# An antibody against a bacterial ASCH domain-containing protein

Here is our target, a bacterial ASCH domain-containing protein: MPCNILLISIKPEYANKIFEEQTKQVELRRVRTRVKTGDIVIVYASSPKKTFLGFFEVNFVVEKKASKNGLKEFWEQVKDHAGIKRKDFYKYYEGASVAVGIFFINAKKFENPIELHRLKEKISYLRPPQSYRYLNETEYKTIMLLGGENSYIMANKQTTNINY

And here is our starting antibody Fv: VH: QVQLVQSGAEVKKPGASVKVSCKASGYLFLLDIIHWVRQAPGQGLEWMGRIKVDDGDTKYAPRLQDRVTMTRDTSTSTVYMELSSLRSEDTAVYYCARLPGGEGASRYWGQGTTVTVSS VL: DVVMTQSPLSLPVTLGQPASISCKSSQSVLLSDGDSLLNWFQQRPGQSPRRLIYEASDRDSGVPDRFSGSGSGTDFTLKISRVEAEDVGVYYCMQSLGGKATFGQGTRLEIK

Folding the sequences together gives this model.
């Protein structure tokens, strides 16, 4: 049961809804993804924040056709958990062919949120993605260590054998 | 579409404990954050605490944290609030609720559970 | 521990007239993105509370447009442009910063 470790870029207002307001438990996308159940996702709040805020675990993924009826059904599935207003939801999906909901659990804000420039002092090649990407072991360990989550690394479902 | 259905009224003596249940129906119980709010007769609303269903994480009002325990059972879609060392001032209606998020977030309240503490 | 203070606590209003309720927090409830985590609830006699306004000014679905919220940071107002008989009840503000919640004392709205 190994999981992947991902880094996802989210606008600061929606990242706040995950970690500060705690009103968002589904991330909306308008393209298909390869994200799957059990993946660990580190959240980077994009400009102007430029900060690694925390992480969550993927619970399940829903995919709908972005037709009028498909979006209506999808809105009913996500409206309580998406942290988005109805008008912004429909605006986001204008012109889309697919609607994807990444439902997540166990969201946790880092004890020490990490500014991008500080992380680059440790990993000079690191670049946040436009949307999302997989992390290598060095990136994951460094981010979790700097974020103050050493105990979570050890408990992370045995997907990696990480020593400090 | 989500309903929160609470257990029935209770009469307790001072010093006893009460455990109120709140059964959720509907989609995605594991994603819910359930709050408990009480209202003494003729008084306003008092927040008691909340539980995150996914990991069981709790936060309690400071005035109650020594006496309140919130738990959940994901197999029965139920959360519980237990208040110990009851006093007459604990006489109230106890609500479970999904409290606020954005426009689409649930704002459902349970029907309330009357707890009466009398000697 | 954030304290929420409402005024007035009792608000008799003539049917069809406007009503205004103030809510002040002891600390800012403003997030860095400009949203204020301030909600307004209505409790009609014998009923559970229901939310009217979230994020200081956004109406929930099904809430009549005669209800409006305004304010930011520490000072907030709920307005009813034309009070109707069904508006009788107690109105509460609530902040939810940090995953906790705090209610104001409530404002009892009555038809004069």
């Amino acid at each position: 049961m190994p999981c992947n470790i991902l880094l996802i870029s989210i606008k600061p207002e929606y990242a706040n809804k995950i970690f500060e307001e705690q009103t968002k438990q589904v991330e909306l996308r308008r393209v298909r993804t390869r994200v799957k159940t059990g993946d660990i996702v580190i959240v980077y709040a994009s400009s102007p924040k430029k900060t690694f805020l925390g992480f969550f675990e993927v619970n399940f993924v829903v995919e709908k056709k972005a037709s009028k009826n498909g979006l209506k059904e999808f809105w009913e599935q996500v409206k309580d958990h998406a942290g988005i207003k109805r008008k912004d939801f429909y605006k986001y999906y204008e012109g889309a062919s697919v609607a994807v909901g990444i439902f997540f659990i166990n969201a946790k804000k880092f004890e020490n949120p990490i500014e991008l420039h500080r992380l680059k002092e440790k990993i000079s090649y690191l670049r946040p993605p436009q949307s999302y990407r997989y992390l290598n072991e060095t990136e994951y360990k460094t981010i979790m260590l700097l974020g103050g989550e050493n105990s979570y690394i050890m408990a992370n479902k045995q997907t990696t054998n990480i020593n400090y | 579409q989500v309903q929160l259905v609470q257990s029935g009224a209770e009469v307790k003596k001072p010093g006893a404990s009460v455990k109120v249940s709140c059964k959720a129906s509907g989609y995605l119980f594991l994603l819910d954050i359930i709050h408990w709010v009480r209202q003494a007769p003729g008084q306003g609303l008092e927040w008691m605490g909340r539980i995150k269903v996914d990991d069981g994480d709790t936060k309690y009002a400071p005035r109650l944290q020594d006496r309140v325990t919130m738990t959940r059972d994901t197999s029965t879609s139920t959360v519980y609030m237990e208040l110990s060392s009851l006093r007459s001032e604990d006489t109230a209606v106890y609500y479970c609720a999904r409290l606020p998020g954005g426009e689409g977030a649930s704002r459902y309240w349970g029907q309330g559970t009357t707890v009466t503490v009398s000697s | 521990d954030v304290v929420m203070t409402q005024s007035p606590l009792s608000l008799p209003v003539t049917l069809g007239q406007p009503a205004s309720i103030s809510c002040k927090s002891s600390q800012s409830v403003l997030l860095s993105d400009g949203d204020s985590l301030l909600n307004w609830f209505q409790q009609r006699p014998g009923q559970s509370p229901r939310r009217l306004i979230y994020e200081a000014s956004d109406r929930d679905s099904g809430v009549p447009d005669r209800f409006s919220g305004s304010g930011s940071g520490t000072d907030f107002t709920l307005k009813i442009s034309r009070v109707e008989a069904e508006d009788v009840g107690v109105y509460y503000c609530m902040q939810s910063l940090g995953g906790k919640a705090t209610f104001g004392q409530g404002t009892r709205l009555e038809i004069k």

Residues are numbered sequentially along each chain. Every structure and binding effect you will meet is computed rather than measured.

## The site

At the start, the heavy chain lays leucines against target Phe60, Phe103 and Ile105, while its CDR-H3 loop holds target Lys79 and Asp80. The light chain offers acidic side chains to target Lys17 and Lys85, with the target's own acidic Glu21 close by. We build each candidate on the best design so far and compare the two.

## The heavy-chain loops

We begin in CDR-H2 with heavy-chain p.Asp54His, which is predicted to impair binding. The aspartate rests against target Ile105 and hydrogen-bonds to the Asn106 backbone. With histidine, the antibody cannot be placed reliably; perhaps the ring fits poorly there.

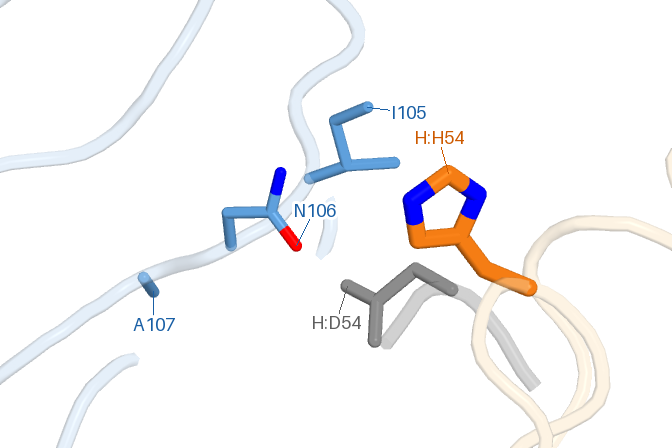
Heavy-chain p.Asp54His, with the old side chain gray, the new one orange, and target Ile105, Asn106 and Ala107 blue. Here and below, any dashes link polar atoms that lie close in one sampled model; the text goes by what most predictions agree on, which may be fewer bonds.

Per the model, heavy-chain p.Asp32Gln in CDR-H1 probably boosts affinity, so we keep it. Both side chains only graze target His81, and heavy-chain Leu30 loses its packing against target Ile105. The contacts don't explain this gain.

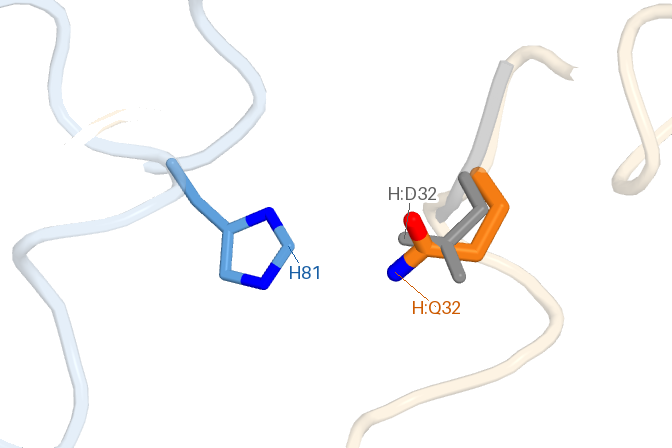
Heavy-chain p.Asp32Gln beside target His81.

Our model suggests that heavy-chain p.Asp54Ser/p.Pro100Ala/p.Gly101Ser greatly hinders recognition. We replace that same aspartate, plus two CDR-H3 residues that brush target Thr23. No dependable binding geometry emerges, and we cannot divide the blame.

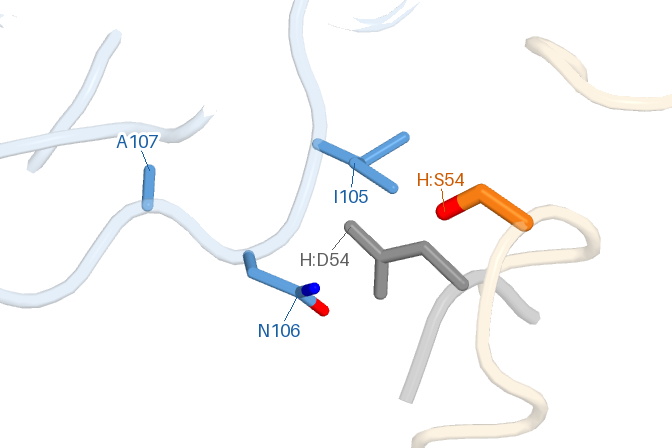
Heavy-chain p.Asp54Ser with target Ile105, Asn106 and Ala107.

Once heavy-chain p.Leu30Phe/p.Glu103Asp/p.Gly104Ala is introduced, we expect a far weaker binder. The original contacts are light: the leucine with target Ile105, the glutamate and glycine with the patch around target Lys79. The new arrangement is too uncertain to interpret.

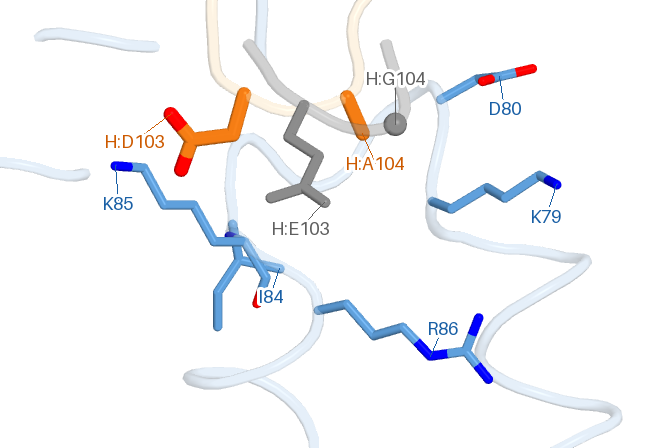
Heavy-chain p.Glu103Asp/p.Gly104Ala laid onto the earlier pose, with target Lys79, Asp80, Ile84, Lys85 and Arg86.

Heavy-chain p.Glu103Asp alone is predicted to impair binding severely, again leaving the antibody's placement uncertain. The charge stays, but the side chain is one carbon shorter. We may infer that reach matters near target Lys79, Lys85 and Arg86.

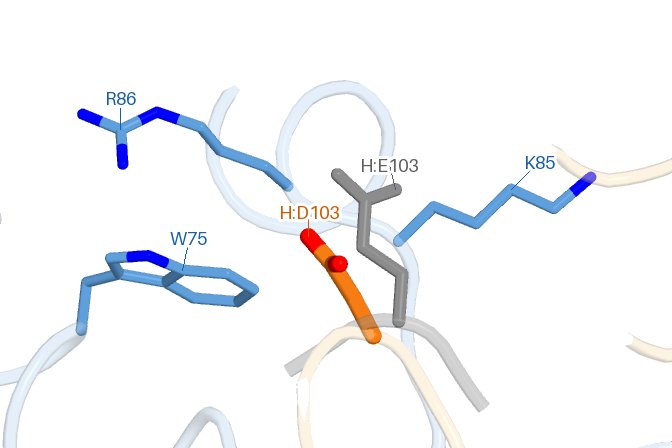
Heavy-chain p.Glu103Asp with target Trp75, Lys85 and Arg86.

## Both chains around target Glu20 to Gln25

Per the model, light-chain p.Gly98Lys in CDR-L3 probably leaves affinity about the same. Either residue only skims target Glu20. Elsewhere, light-chain salt bridges form to target Lys17 and Lys85, while heavy-chain Lys52 loses its hydrogen bond to target Ala107. These changes may cancel, and we stay with glycine.

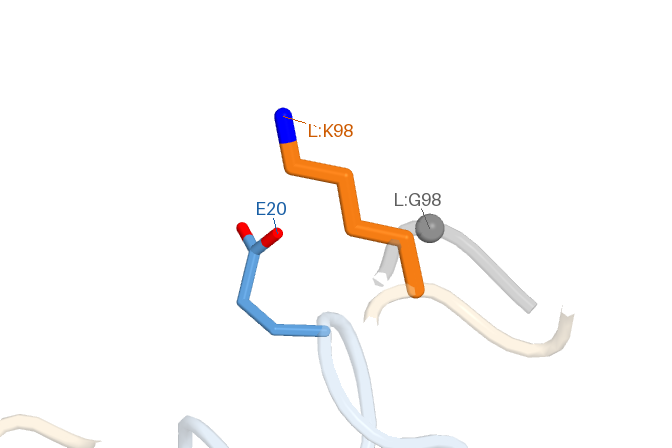
Light-chain p.Gly98Lys beside target Glu20.

Our model suggests that heavy-chain p.Pro100Leu with light-chain p.Asp58Glu enhances recognition, and both go forward. The leucine, like the proline, just brushes target Thr23; the glutamate lies against target Lys85, where aspartate made a salt bridge. Some CDR-H1 packing goes, but heavy-chain Gly102 gains a backbone hydrogen bond with target Asp80. This candidate cannot tell us which mutation helps.

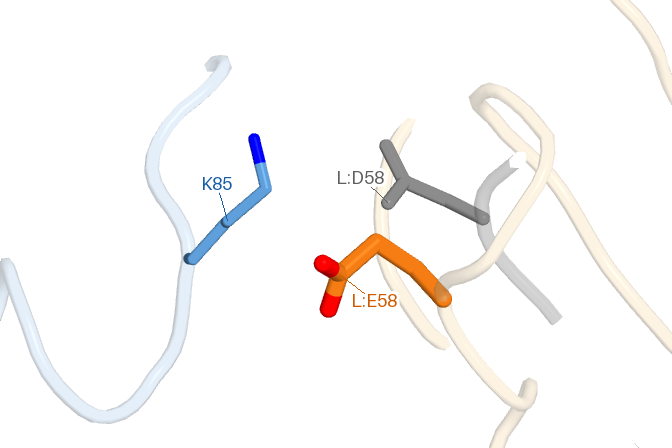
Light-chain p.Asp58Glu beside target Lys85.

Once we introduce heavy-chain p.Ile33Val and light-chain p.Ser32Ile/p.Ser36Asn, the antibody is predicted to bind more tightly, becoming the best design so far. The smaller valine eases off target Gln22, and neither new light-chain residue makes lasting contact. Heavy-chain Leu31 regains target Gln25. Target Glu21 loses its packing with light-chain Leu31, but also its closeness to light-chain Asp33 and Glu55. Reduced repulsion may help, though no single mutation earns the credit.

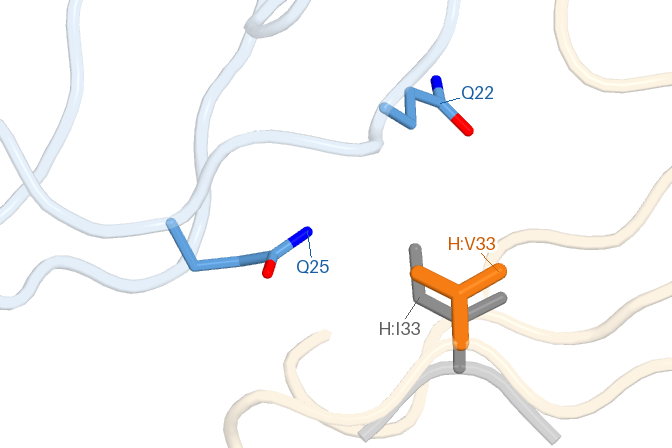
Heavy-chain p.Ile33Val with target Gln22 and Gln25.

Light-chain p.Leu31Asp in CDR-L1 is expected to impair binding. The leucine lightly touches target Asn16 and Glu21; aspartate puts a negative charge beside that glutamate. Repulsion plausibly outweighs the contacts gained elsewhere with target Asn16 and Asp80.

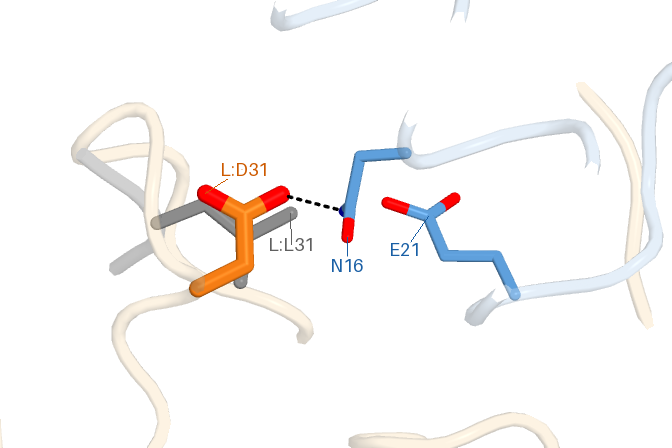
Light-chain p.Leu31Asp with target Asn16 and Glu21.

## The heavy-chain contacts, from target Asn106 to Thr23

Per the model, heavy-chain p.Asp54Glu/p.Leu100Phe probably lowers affinity sharply. The aspartate sits against target Ile105, and the leucine by now against target Thr23. Both replacements are larger and may crowd those sites, but we have no trustworthy pose to check.

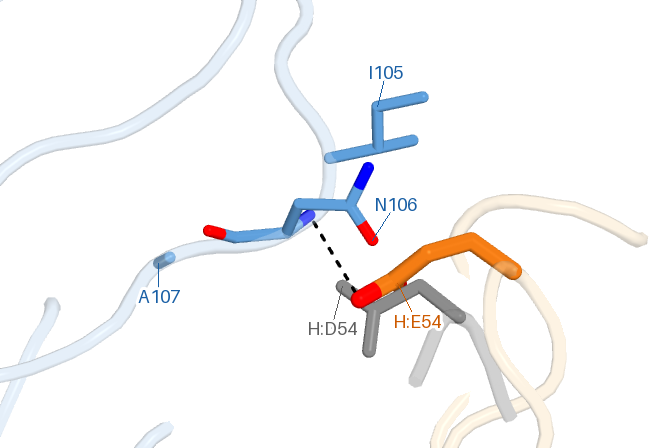
Heavy-chain p.Asp54Glu with target Ile105, Asn106 and Ala107.

Our model suggests that heavy-chain p.Leu28Lys/p.Asp55Pro/p.Gly104Glu badly hinders recognition. The antibody shifts. Position 28 leaves target Phe60 and merely grazes Gln77, the proline stays near target Asn106, and the new glutamate meets target Trp75. Heavy-chain Asp54 loses its hydrogen bond to target Asn106. The new contacts apparently fail to compensate.

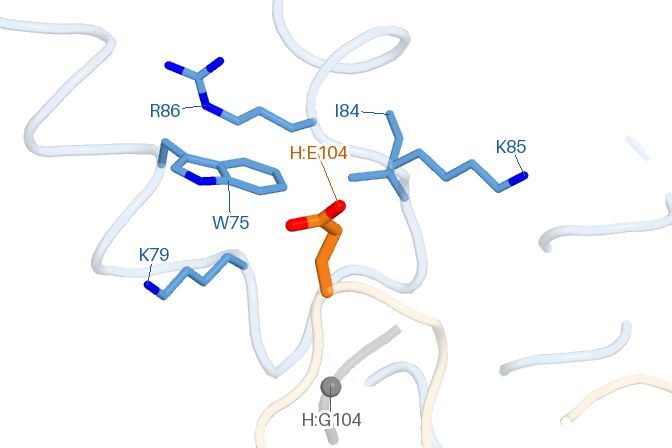
Heavy-chain p.Gly104Glu, with the old binder laid onto the new pose, near target Trp75, Lys79, Ile84, Lys85 and Arg86.

Once heavy-chain p.Leu100Pro restores the original residue, we get a much weaker predicted binder. Proline still sits against target Thr23, and light-chain Asp35 even gains a salt bridge to target Lys85, so the contacts offer no explanation. Here we have isolated the value of leucine; perhaps proline's ring constrains CDR-H3 unfavorably.

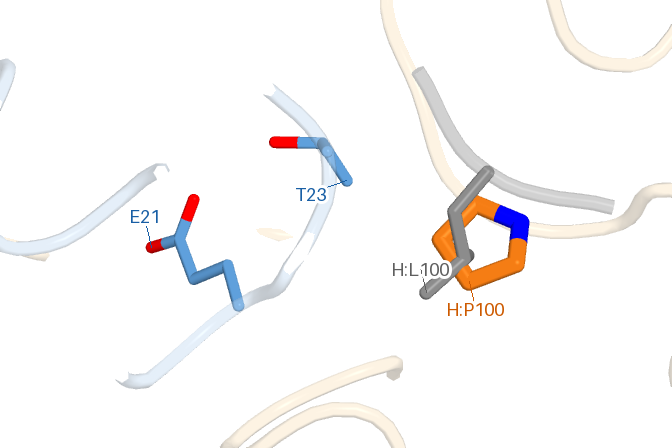
Heavy-chain p.Leu100Pro with target Glu21 and Thr23.

## The light-chain side

Light-chain p.Gly98Ile is predicted to impair binding greatly. At this stage the glycine backbone hydrogen-bonds to target Glu21. Isoleucine loses that bond and only skims target Glu20, possibly because its branched side chain reshapes the loop.

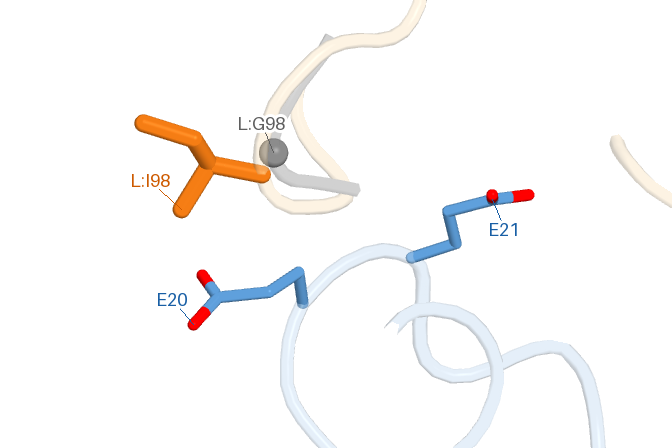
Light-chain p.Gly98Ile with target Glu20 and Glu21.

Per the model, light-chain p.Val29Leu probably boosts affinity, and we keep it. Neither residue steadily contacts the target, so the effect may come through the shape of CDR-L1. Light-chain Asp35 gains a salt bridge to target Lys85, but we also saw that in a losing candidate, so it guarantees nothing.

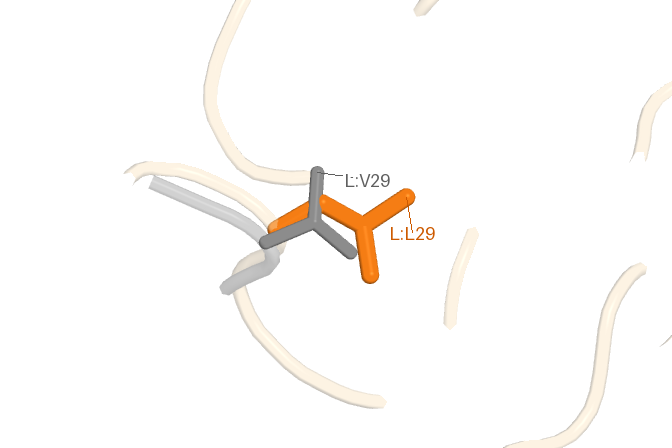
Light-chain p.Val29Leu, with no target residue close enough to draw.

Our model suggests that heavy-chain p.Tyr27Leu/p.Gly101Lys with light-chain p.Glu55Tyr strongly hinders recognition. Contacts at the two heavy-chain positions hardly change. The new tyrosine hydrogen-bonds to target Lys17 and leans on Lys85, whereas glutamate formed salt bridges with both. Also gone are the links from light-chain Asp35 to target Lys17, and from heavy-chain Gly102 and Glu103 to target Asp80 and Arg86. Lost charge pairing is a plausible cause, though the mutations are not separated.

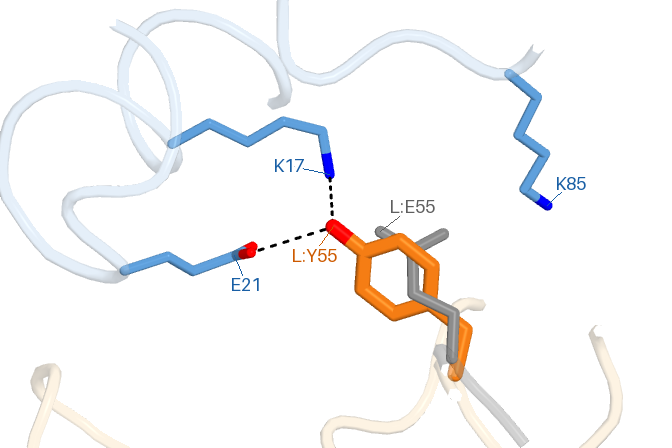
Light-chain p.Glu55Tyr with target Lys17, Glu21 and Lys85.

Once light-chain p.Gly98Arg is introduced, the modelled binder becomes far weaker. Glycine grazes target Glu20 and Glu21; arginine grazes only Glu20, without a salt bridge. Heavy-chain Gly102 loses its bond to target Asp80, and heavy-chain Glu103 its packing against target Lys79. Since lysine was tolerated in an earlier design, neither size nor charge alone explains this.

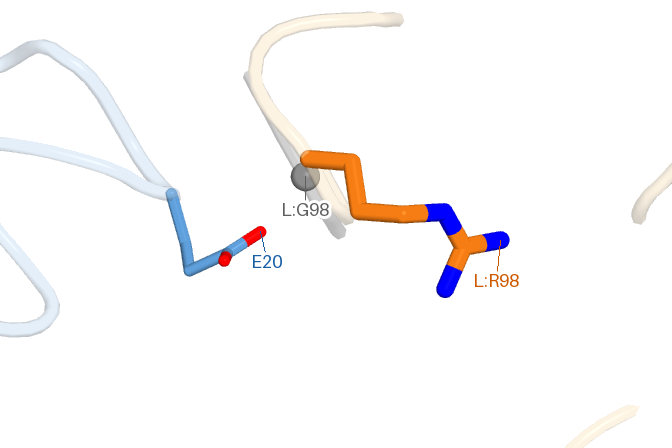
Light-chain p.Gly98Arg beside target Glu20.

## The whole interface

Our overall best carries heavy-chain p.Asp32Gln/p.Ile33Val/p.Pro100Leu and light-chain p.Val29Leu/p.Ser32Ile/p.Ser36Asn/p.Asp58Glu. It is predicted to bind far better than the start, with a confidently modelled interface.

Here is its sequence: VH: QVQLVQSGAEVKKPGASVKVSCKASGYLFLLQVIHWVRQAPGQGLEWMGRIKVDDGDTKYAPRLQDRVTMTRDTSTSTVYMELSSLRSEDTAVYYCARLLGGEGASRYWGQGTTVTVSS VL: DVVMTQSPLSLPVTLGQPASISCKSSQSLLLIDGDNLLNWFQQRPGQSPRRLIYEASERDSGVPDRFSGSGSGTDFTLKISRVEAEDVGVYYCMQSLGGKATFGQGTRLEIK

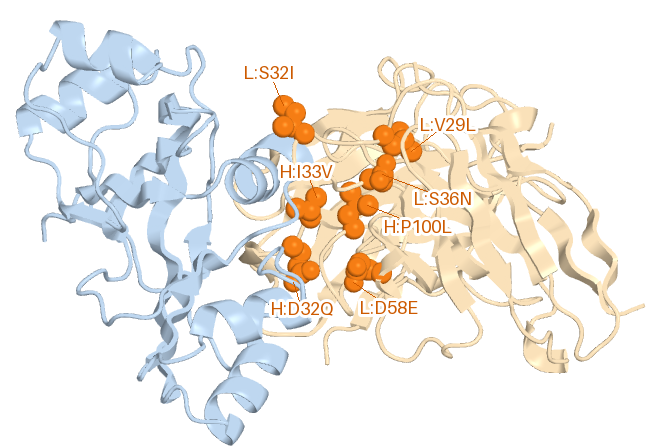
The final complex, with the target pale blue, the binder pale orange, and side chains that differ from the start as orange spheres.

So what does this target want? On the heavy chain, the predictions favor hydrophobic Leu31 against target His81 and Phe103, and leucine over proline at position 100, beside target Thr23. They favor positive Arg98 and the Gly102 backbone at target Asp80, and the long, acidic Glu103 reaching target Lys79 and Arg86. The short Asp54 suits target Ile105 and Asn106; every candidate replacing it fares worse, although only histidine is tested alone.

On the light chain, the predictions favor acids facing the target's lysines: Asp35 and Glu55 at target Lys17 and Lys85, and Glu58 at target Lys85. They also prefer leucine to valine at position 29, away from direct contact. They argue against aspartate at light-chain position 31, beside target Glu21, and against isoleucine or arginine in place of light-chain Gly98.